The target is a thioesterase from Coxiella.

Target sequence: MKSVFTWESKVRDYELDSQGIVNHATFLNYFEQCRNDYARSMGIDFREYHLAGYDLMIADIQIQYRSPLRAKDEFYVTAQVDAYNEKRILFGQEIKYKADNHSVAKALVSVACVDQKTGRACMPNRLKNRLPAEKYVKHRLMLKL

Starting binder sequence: MSILEAIEEAVDAEGFPPDSTKRTRDFTLRARGPDGRVYTVYIRITNNKDGTLTLRIRSVPVN

The two are predicted to dock like this:
Amino acid sequence: MKSVFTWESKVRDYELDSQGIVNHATFLNYFEQCRNDYARSMGIDFREYHLAGYDLMIADIQIQYRSPLRAKDEFYVTAQVDAYNEKRILFGQEIKYKADNHSVAKALVSVACVDQKTGRACMPNRLKNRLPAEKYVKHRLMLKL
Amino acid sequence: MSILEAIEEAVDAEGFPPDSTKRTRDFTLRARGPDGRVYTVYIRITNNKDGTLTLRIRSVPVN
Repeated sequence: MKSVFTWESKVRDYELDSQGIVNHATFLNYFEQCRNDYARSMGIDFREYHLAGYDLMIADIQIQYRSPLRAKDEFYVTAQVDAYNEKRILFGQEIKYKADNHSVAKALVSVACVDQKTGRACMPNRLKNRLPAEKYVKHRLMLKL
Repeated sequence: MSILEAIEEAVDAEGFPPDSTKRTRDFTLRARGPDGRVYTVYIRITNNKDGTLTLRIRSVPVN
């Protein structure tokens, strides 16, 4: 069976708004933490790339919010590389309740590696060599959930 | 303002006027990315018929 990188967490009290719900913007932080940890597991540390002259940054993201996170909720976030080309890496991510695996939110995250000298998107060999080769495509990546 | 902060503000401003029939709300703003460059940020918030919410954010560098 295919396994997917997983990051587990639980709602913190300070993340709750006045209605007892986690703010939708906070989900971006959950997706980001999982994505950063996943990238590190492949040998890609975004801060190390920044120091080496490359900024790995979100160029395009689509999130469907399906169910809220509330106090006492435990959840996990998944990440996988869906595809990449010479300009973009497309990550597929999802947040699910730990208790019943019901979907909380699903995201497609398009990341560009930007050369700091030129300001242009690139795919340096050191980065390409860390990505799953079977996910490489030559066509434009479309964000469809 | 960073791109993440711009996203947070747009998400916090979610919703439609109480008497609106629109399900999609578009925003355009300028934000400074973590690289120090300025981006035009296109944000779309869709209130889907099944009760879920879709957020689309696309950033394009300014020149």

All structures and effects on binding described here are computed predictions, not laboratory measurements.

## Candidate 1: I7N and D35E

With I7N and D35E installed, the binder is predicted to be far inferior to the starting design, which remains the parent sequence for the next replacements. Binder Ile7, in the first helix, rests against target Leu28, while loop residue Asp35 touches target Asp55 and Met57. Neither new residue keeps a steady contact, and the binder shifts position. Lost hydrophobic contact may contribute, but the two effects cannot be separated.

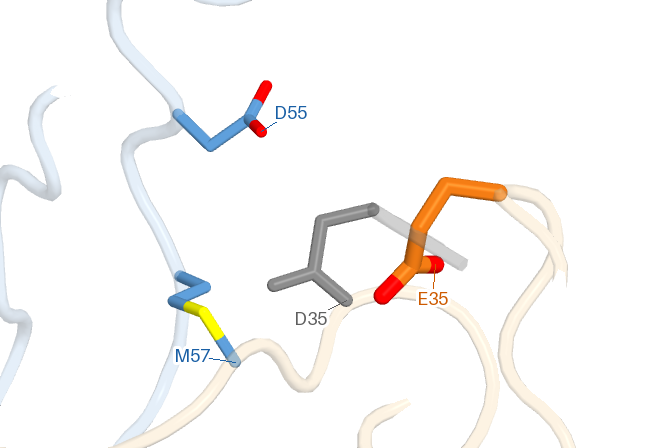
D35E is shown with the old side chain in gray, the new one in orange and target Asp55 and Met57 in blue. These views use one predicted model apiece and draw its polar contacts as dashes; the text follows the consensus of the predictions, so the two can differ.

## Candidate 2: E14Y, T52L and S59N

When E14Y, T52L and S59N enter the parent sequence, predicted binding holds about steady, and none is kept. In the binder's third strand, Leu52 loses threonine's hydrogen bond to target Gln64, while Asn59 preserves serine's bonds and adds packing against target Ala59. Loss and gain may offset each other. Binder position 14 has no lasting target contact with either side chain.

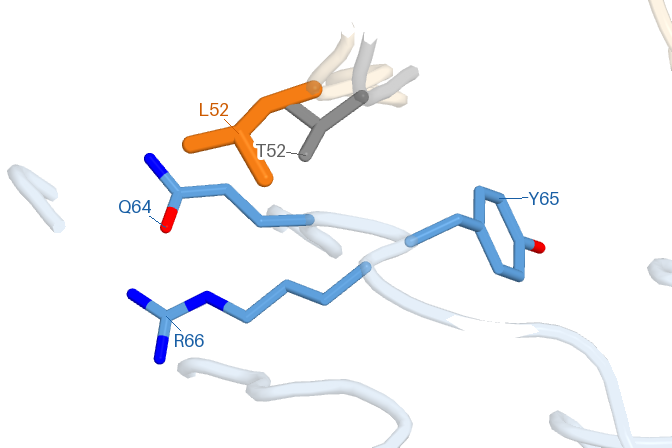
T52L is shown with target Gln64, Tyr65 and Arg66.

## Candidate 3: V11L

Should the binder carry V11L, its affinity is expected to rise, and this candidate becomes the parent sequence. In the first helix, Val11 touches target His24, whereas the longer leucine meets target Ala25. Binder Leu4 also reaches target Glu32, while binder Ile7 eases away from target Leu28. The benefit may therefore come from a resettling of the helix.

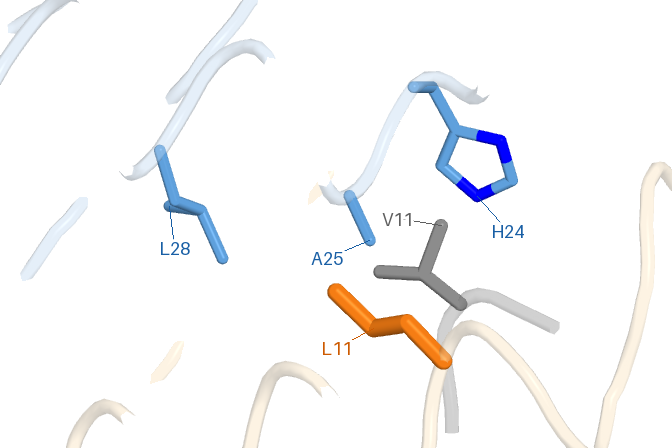
V11L is shown with target His24, Ala25 and Leu28.

## Candidate 4: D12M, G15Y and D35K

Together, D12M, G15Y and D35K are predicted to impair binding severely and are dropped. In the parent sequence, Asp12 grazes target Asn23 and Ala25, Gly15 has no stable partner, and Asp35 lies against target Met57. The candidate cannot be placed reliably on the target, so contacts do not explain the loss.

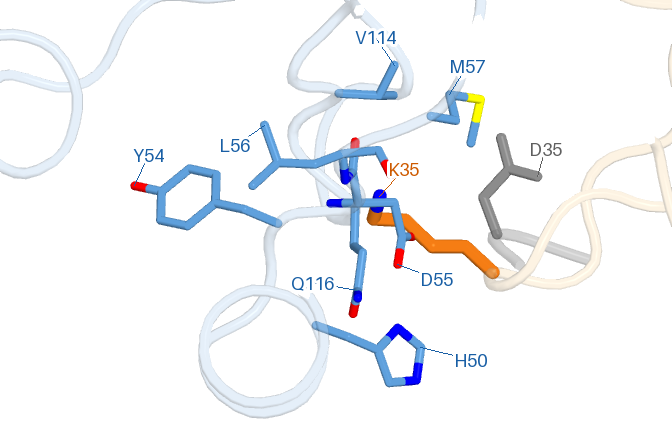
D35K, overlaid on the parent's pose, is shown with nearby target residues including Asp55, Met57 and Gln116.

## Candidate 5: T52A, L53F and L55H

Compared with the parent sequence, T52A, L53F and L55H produce much looser modelled binding and are discarded. All lie in the binder's third strand, which pairs with a target strand. Ala52 loses the hydrogen bond to target Gln64, Phe53 adds contact with target His24, and His55 leaves the side chain of target Ile63 while hydrogen-bonding to target Tyr65. Backbone pairing survives, suggesting a side-chain cost, perhaps from polar histidine in a hydrophobic site.

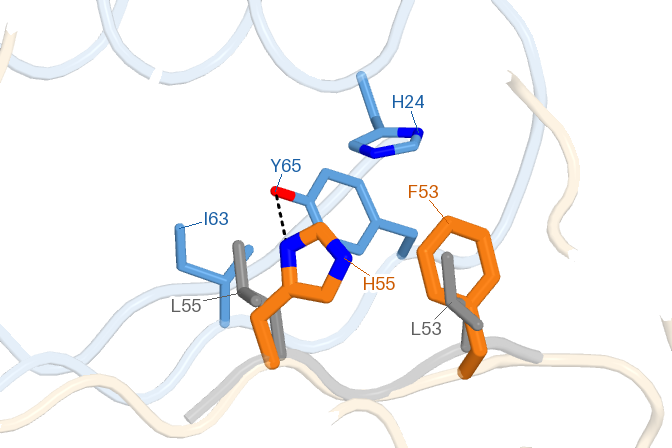
L55H and L53F are shown with target His24, Ile63 and Tyr65.

## Candidate 6: L11I, D12P and L55P

With L11I, D12P and L55P installed, the binder is predicted to be far inferior, and the parent sequence stands. No dependable bound arrangement emerges. Proline lacks the amide hydrogen used in strand pairing, so it plausibly disrupts the link between binder position 55 and target Ile63. Pro12 may also distort the binder's helix.

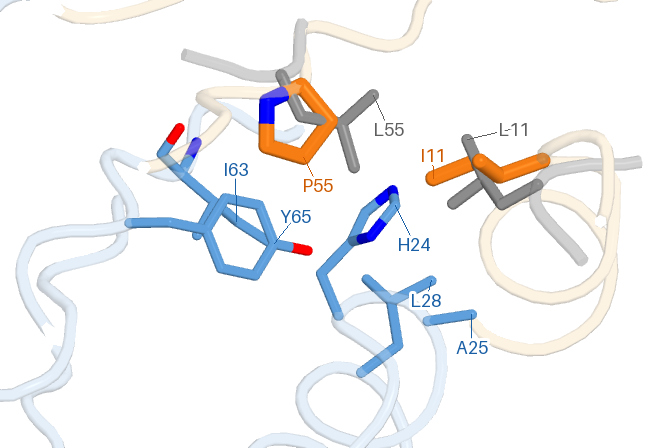
L55P and L11I, overlaid on the parent's pose, are shown with target His24, Ala25, Leu28, Ile63 and Tyr65.

## Candidate 7: F16Q

When F16Q is introduced, computed binding declines, so phenylalanine stays. Binder Phe16 extends from a loop onto target His24, whereas glutamine finds no steady partner. Binder Leu4 also loses target Leu28 and Glu32. The aromatic ring likely offers a broad packing surface that a flexible, polar side chain cannot supply.

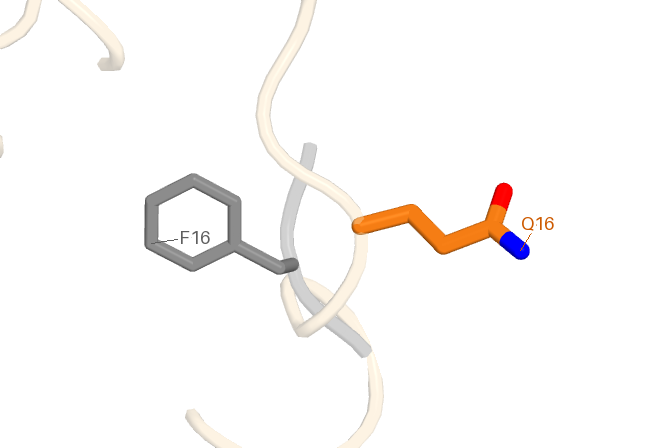
F16Q is shown with the old binder overlaid on the new pose and no target residue near enough to draw.

## Candidate 8: E8L, I57T and S59M

Should the binder carry E8L, I57T and S59M, its predicted affinity falls sharply, and none is retained. Leu8 adds contact with target Ala25, and Met59 exchanges a hydrogen bond for packing on target Ile58 and Ala59. Thr57 bonds to the backbone of target Ile61 but loses isoleucine's hydrophobic contact there. That loss may contribute, as may the broken salt bridge between binder Arg56 and target Asp60.

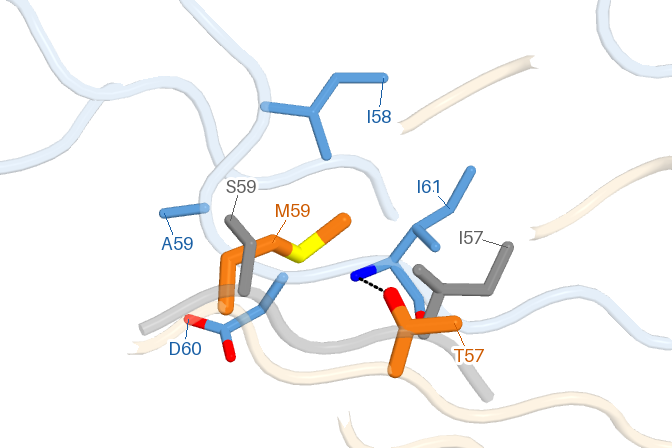
I57T and S59M are shown with target Ile58, Ala59, Asp60 and Ile61.

## Candidate 9: L55I

L55I is predicted to impair binding and is not adopted. Binder Leu55 fits against target Ile63 and Tyr65. Isoleucine keeps the backbone pairing and the Tyr65 contact but no longer packs against Ile63. Since the two side chains are equal in size, branching nearer the backbone probably suits this site less well.

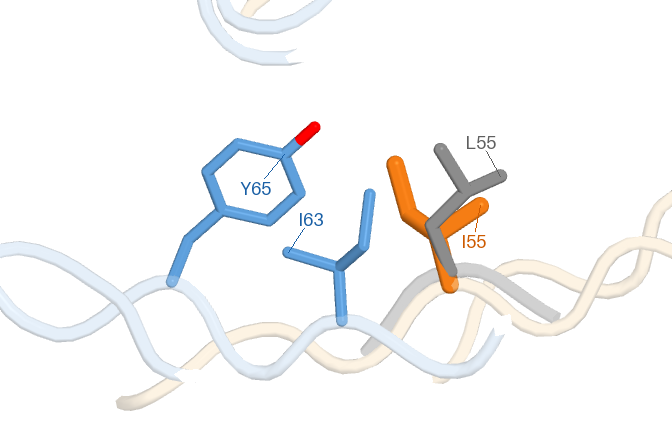
L55I is shown with target Ile63 and Tyr65.

## Candidate 10: D35N, L55G and R58G

Relative to the parent sequence, D35N, L55G and R58G produce far looser computed binding and are set aside. The original residues touch target Met57, the Ile63 and Tyr65 pair, and Asp60, respectively, while the candidate's placement is uncertain. The glycines remove side chains and add flexibility, which could destabilize the binder's pairing strand.

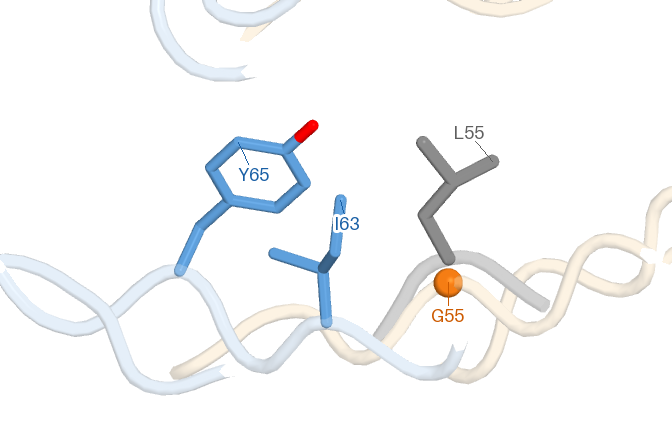
L55G is shown with target Ile63 and Tyr65.

## Candidate 11: L4D, I7E and F16M

With L4D, I7E and F16M installed, the binder is expected to be inferior, and the parent sequence is unchanged. Asp4 gives up leucine's contacts with target Leu28 and Glu32, and Met16 loses target His24. Glu7, like isoleucine, only brushes target Leu28. A new hydrogen bond from binder Glu14 to target His24 apparently fails to make up for the lost packing.

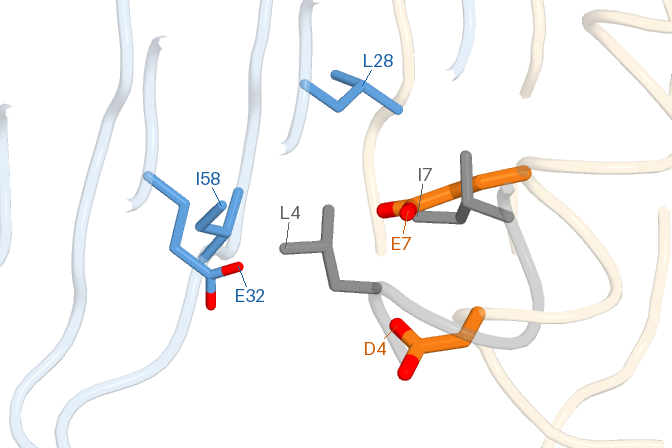
L4D and I7E are shown with target Leu28, Glu32 and Ile58.

## Candidate 12: E5Q and S59V

When E5Q and S59V are introduced, predicted binding improves, and both join the parent sequence. Val59 trades serine's hydrogen bond to the target Ile58 backbone for nonpolar contact with target Ile58 and Ala59, while keeping the strand pairing. Binder position 5 has no steady contact before or after, although removing its charge might help near target Glu32. Neither replacement is tested alone.

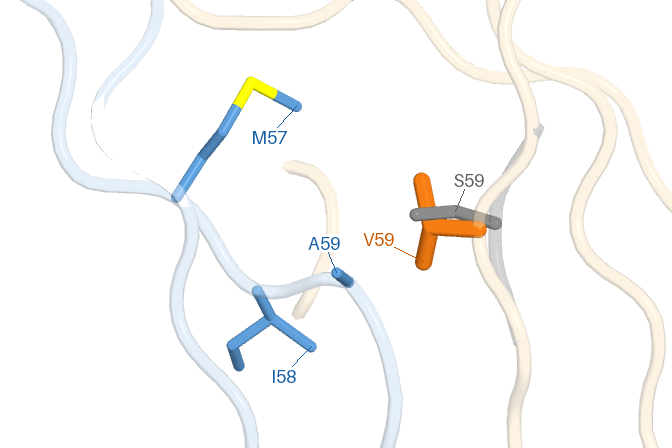
S59V is shown with target Met57, Ile58 and Ala59.

## Candidate 13: I7V and D35I

Should the binder carry I7V and D35I, its modelled affinity stays about level, and neither is carried forward. Position 7 only skims target Leu28 with either side chain. Ile35 settles against target Gln116 in place of aspartate's marginal contacts with target Asp55, Met57 and Val114. Both binder positions appear peripheral in this parent sequence.

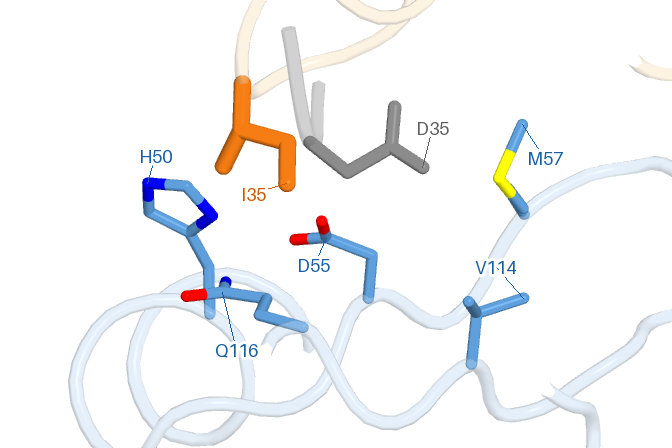
D35I is shown with target His50, Asp55, Met57, Val114 and Gln116.

## Candidate 14: I7E and L53H

I7E and L53H are together predicted to weaken binding and are left out. His53 keeps leucine's backbone bond and packing with target Tyr65 and adds target His24, while Glu7 remains at the fringe of target Leu28. Elsewhere, binder Leu4 loses target Glu32, and binder Val59 loses target Ile58. Polar groups near hydrophobic surface may be costly, though the local contacts offer no clear explanation.

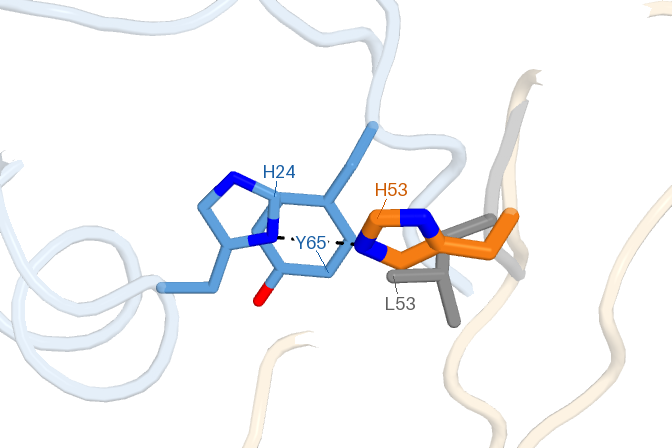
L53H is shown with target His24 and Tyr65.

## Candidate 15: L11V

The L11V candidate's computed affinity is about the same as that of the parent sequence, so Leu11 stays. Both side chains touch target Ala25, and binder Leu53 gains contact with target His24. Leucine's advantage in candidate 3 thus seems to depend on the surrounding sequence.

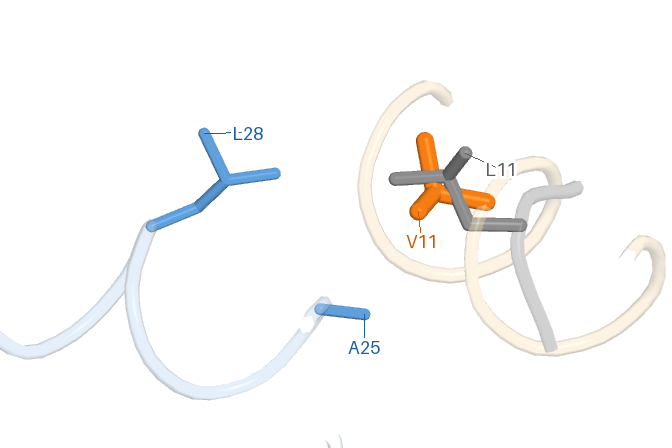
L11V is shown with target Ala25 and Leu28.

## Candidate 16: L11Y, R37Q and Y39R

With L11Y, R37Q and Y39R installed, the binder is predicted to be much inferior, and all are rejected. Tyr11 touches target His24 as well as Ala25, while binder Phe16 loses target Tyr65. In the binder's second strand, Gln37 loses arginine's links to target Gln116 and Gly119, and Arg39 still meets target Met57. Crowding by tyrosine and the lost arginine contacts are both plausible causes.

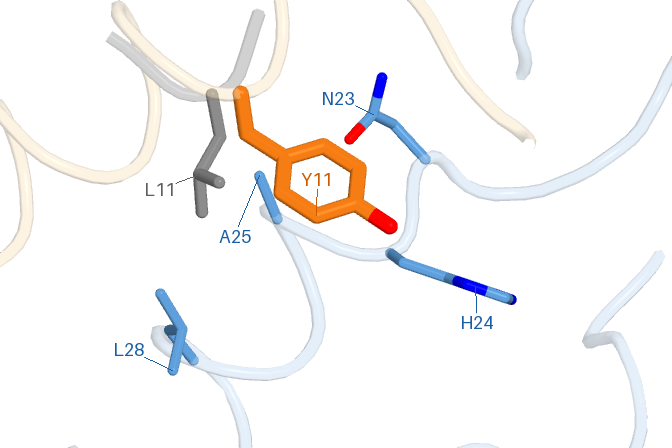
L11Y is shown with target Asn23, His24, Ala25 and Leu28.

## Candidate 17: E8A, L11V and D12K

When E8A, L11V and D12K are introduced, modelled binding improves, giving a new parent sequence. Ala8 loses glutamate's hydrogen bond to target Asn29, Val11 stays on target Ala25, and Lys12 leans on target Asn23 where aspartate formed a hydrogen bond. Binder Leu55 now reaches target Leu28. A trimmer, less acidic helix face may seat better despite the lost bonds, but no single replacement can be credited.

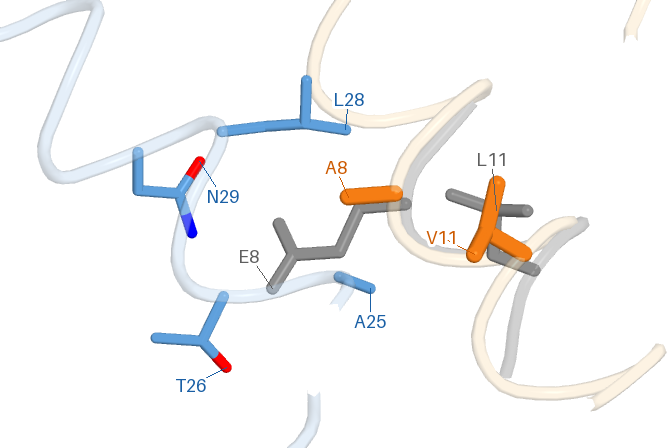
E8A and L11V are shown with target Ala25, Thr26, Leu28 and Asn29.

## Candidate 18: Q5D and D19G

Should the binder carry Q5D and D19G, its affinity is expected to fall, and neither is kept. Gln5 lightly touches target Asn29, whereas Asp5 puts a negative charge near target Glu32, suggesting repulsion. Position 19 has no steady target contact either way, but glycine could loosen that binder loop, and binder Phe16 does lose target Tyr65.

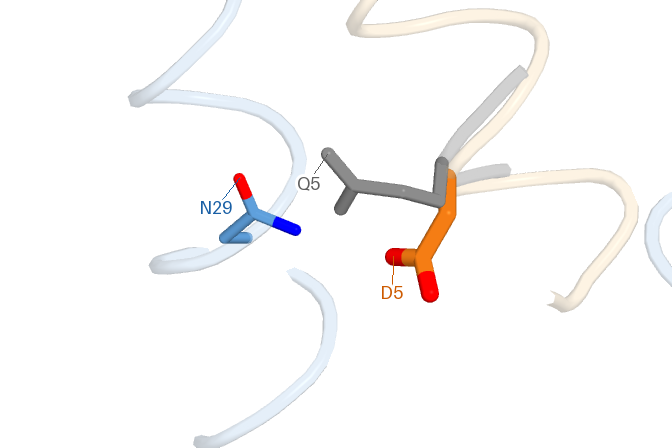
Q5D is shown with target Asn29.

## Candidate 19: L4Y, I45L and I57V

L4Y, I45L and I57V are together predicted to improve binding, and all are adopted. Tyr4 retains leucine's contacts with target Leu28 and Glu32, extends to target Arg35, Ile58 and Ile61, and hydrogen-bonds to the Leu28 backbone. Val57 preserves pairing and packing with target Ile61, and position 45 stays off the interface. Binder Arg56 loses its salt bridge to target Asp60, and binder Leu55 loses target Tyr65. Tyrosine's bridging of target helix and strand is the likeliest source of the gain, although it is not isolated.

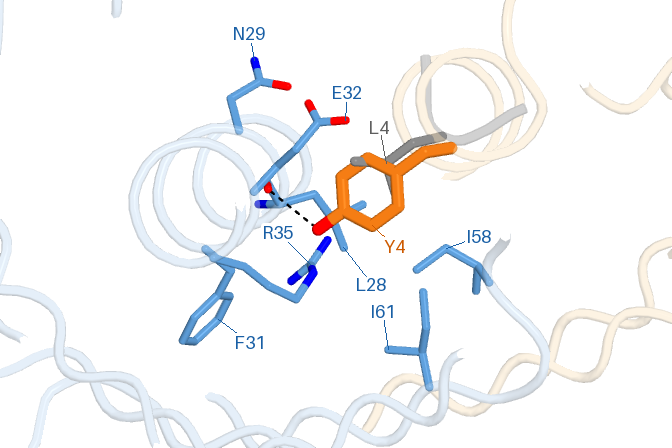
L4Y is shown with surrounding target residues including Leu28, Glu32, Arg35, Ile58 and Ile61.

## Final design and target preferences

Candidate 19 is the best design overall and is predicted to bind far better than the start. It carries L4Y, E5Q, E8A, D12K, I45L, I57V and S59V.

Final binder sequence: MSIYQAIAEAVKAEGFPPDSTKRTRDFTLRARGPDGRVYTVYIRLTNNKDGTLTLRVRVVPVN

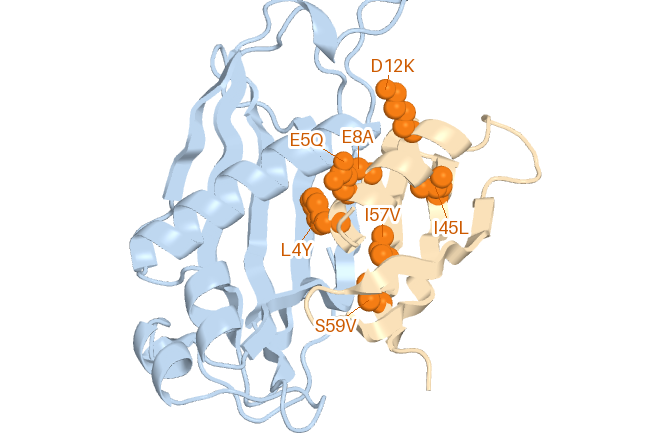
The final complex is shown with the target in pale blue, the binder in pale orange and side chains that differ from the start as orange spheres.

The predictions favor a binder strand whose positions 53, 55, 57 and 59 pair with the backbone of target Tyr65, Ile63, Ile61 and Ala59. Its preferred side chains are aliphatic: leucine at 53 and 55, isoleucine or valine at 57, and valine at 59. Shape matters at 55, where even isoleucine is disfavored. On the flanks, the best design keeps Thr52 bonded to target Gln64, Arg37 bonded to the target backbone, and Pro34 and Tyr39 against target Met57.

Against the target helix, the predictions favor binder tyrosine at 4, alanine at 8, valine or leucine at 11 and phenylalanine at 16. They argue against acidic residues near target Leu28 and Glu32, proline or glycine in the pairing strand, and polar replacements at binder positions 16, 53, 55 and 57. Only positions 11, 16 and 55 are tested singly, so the other preferences are inferred from combined replacements.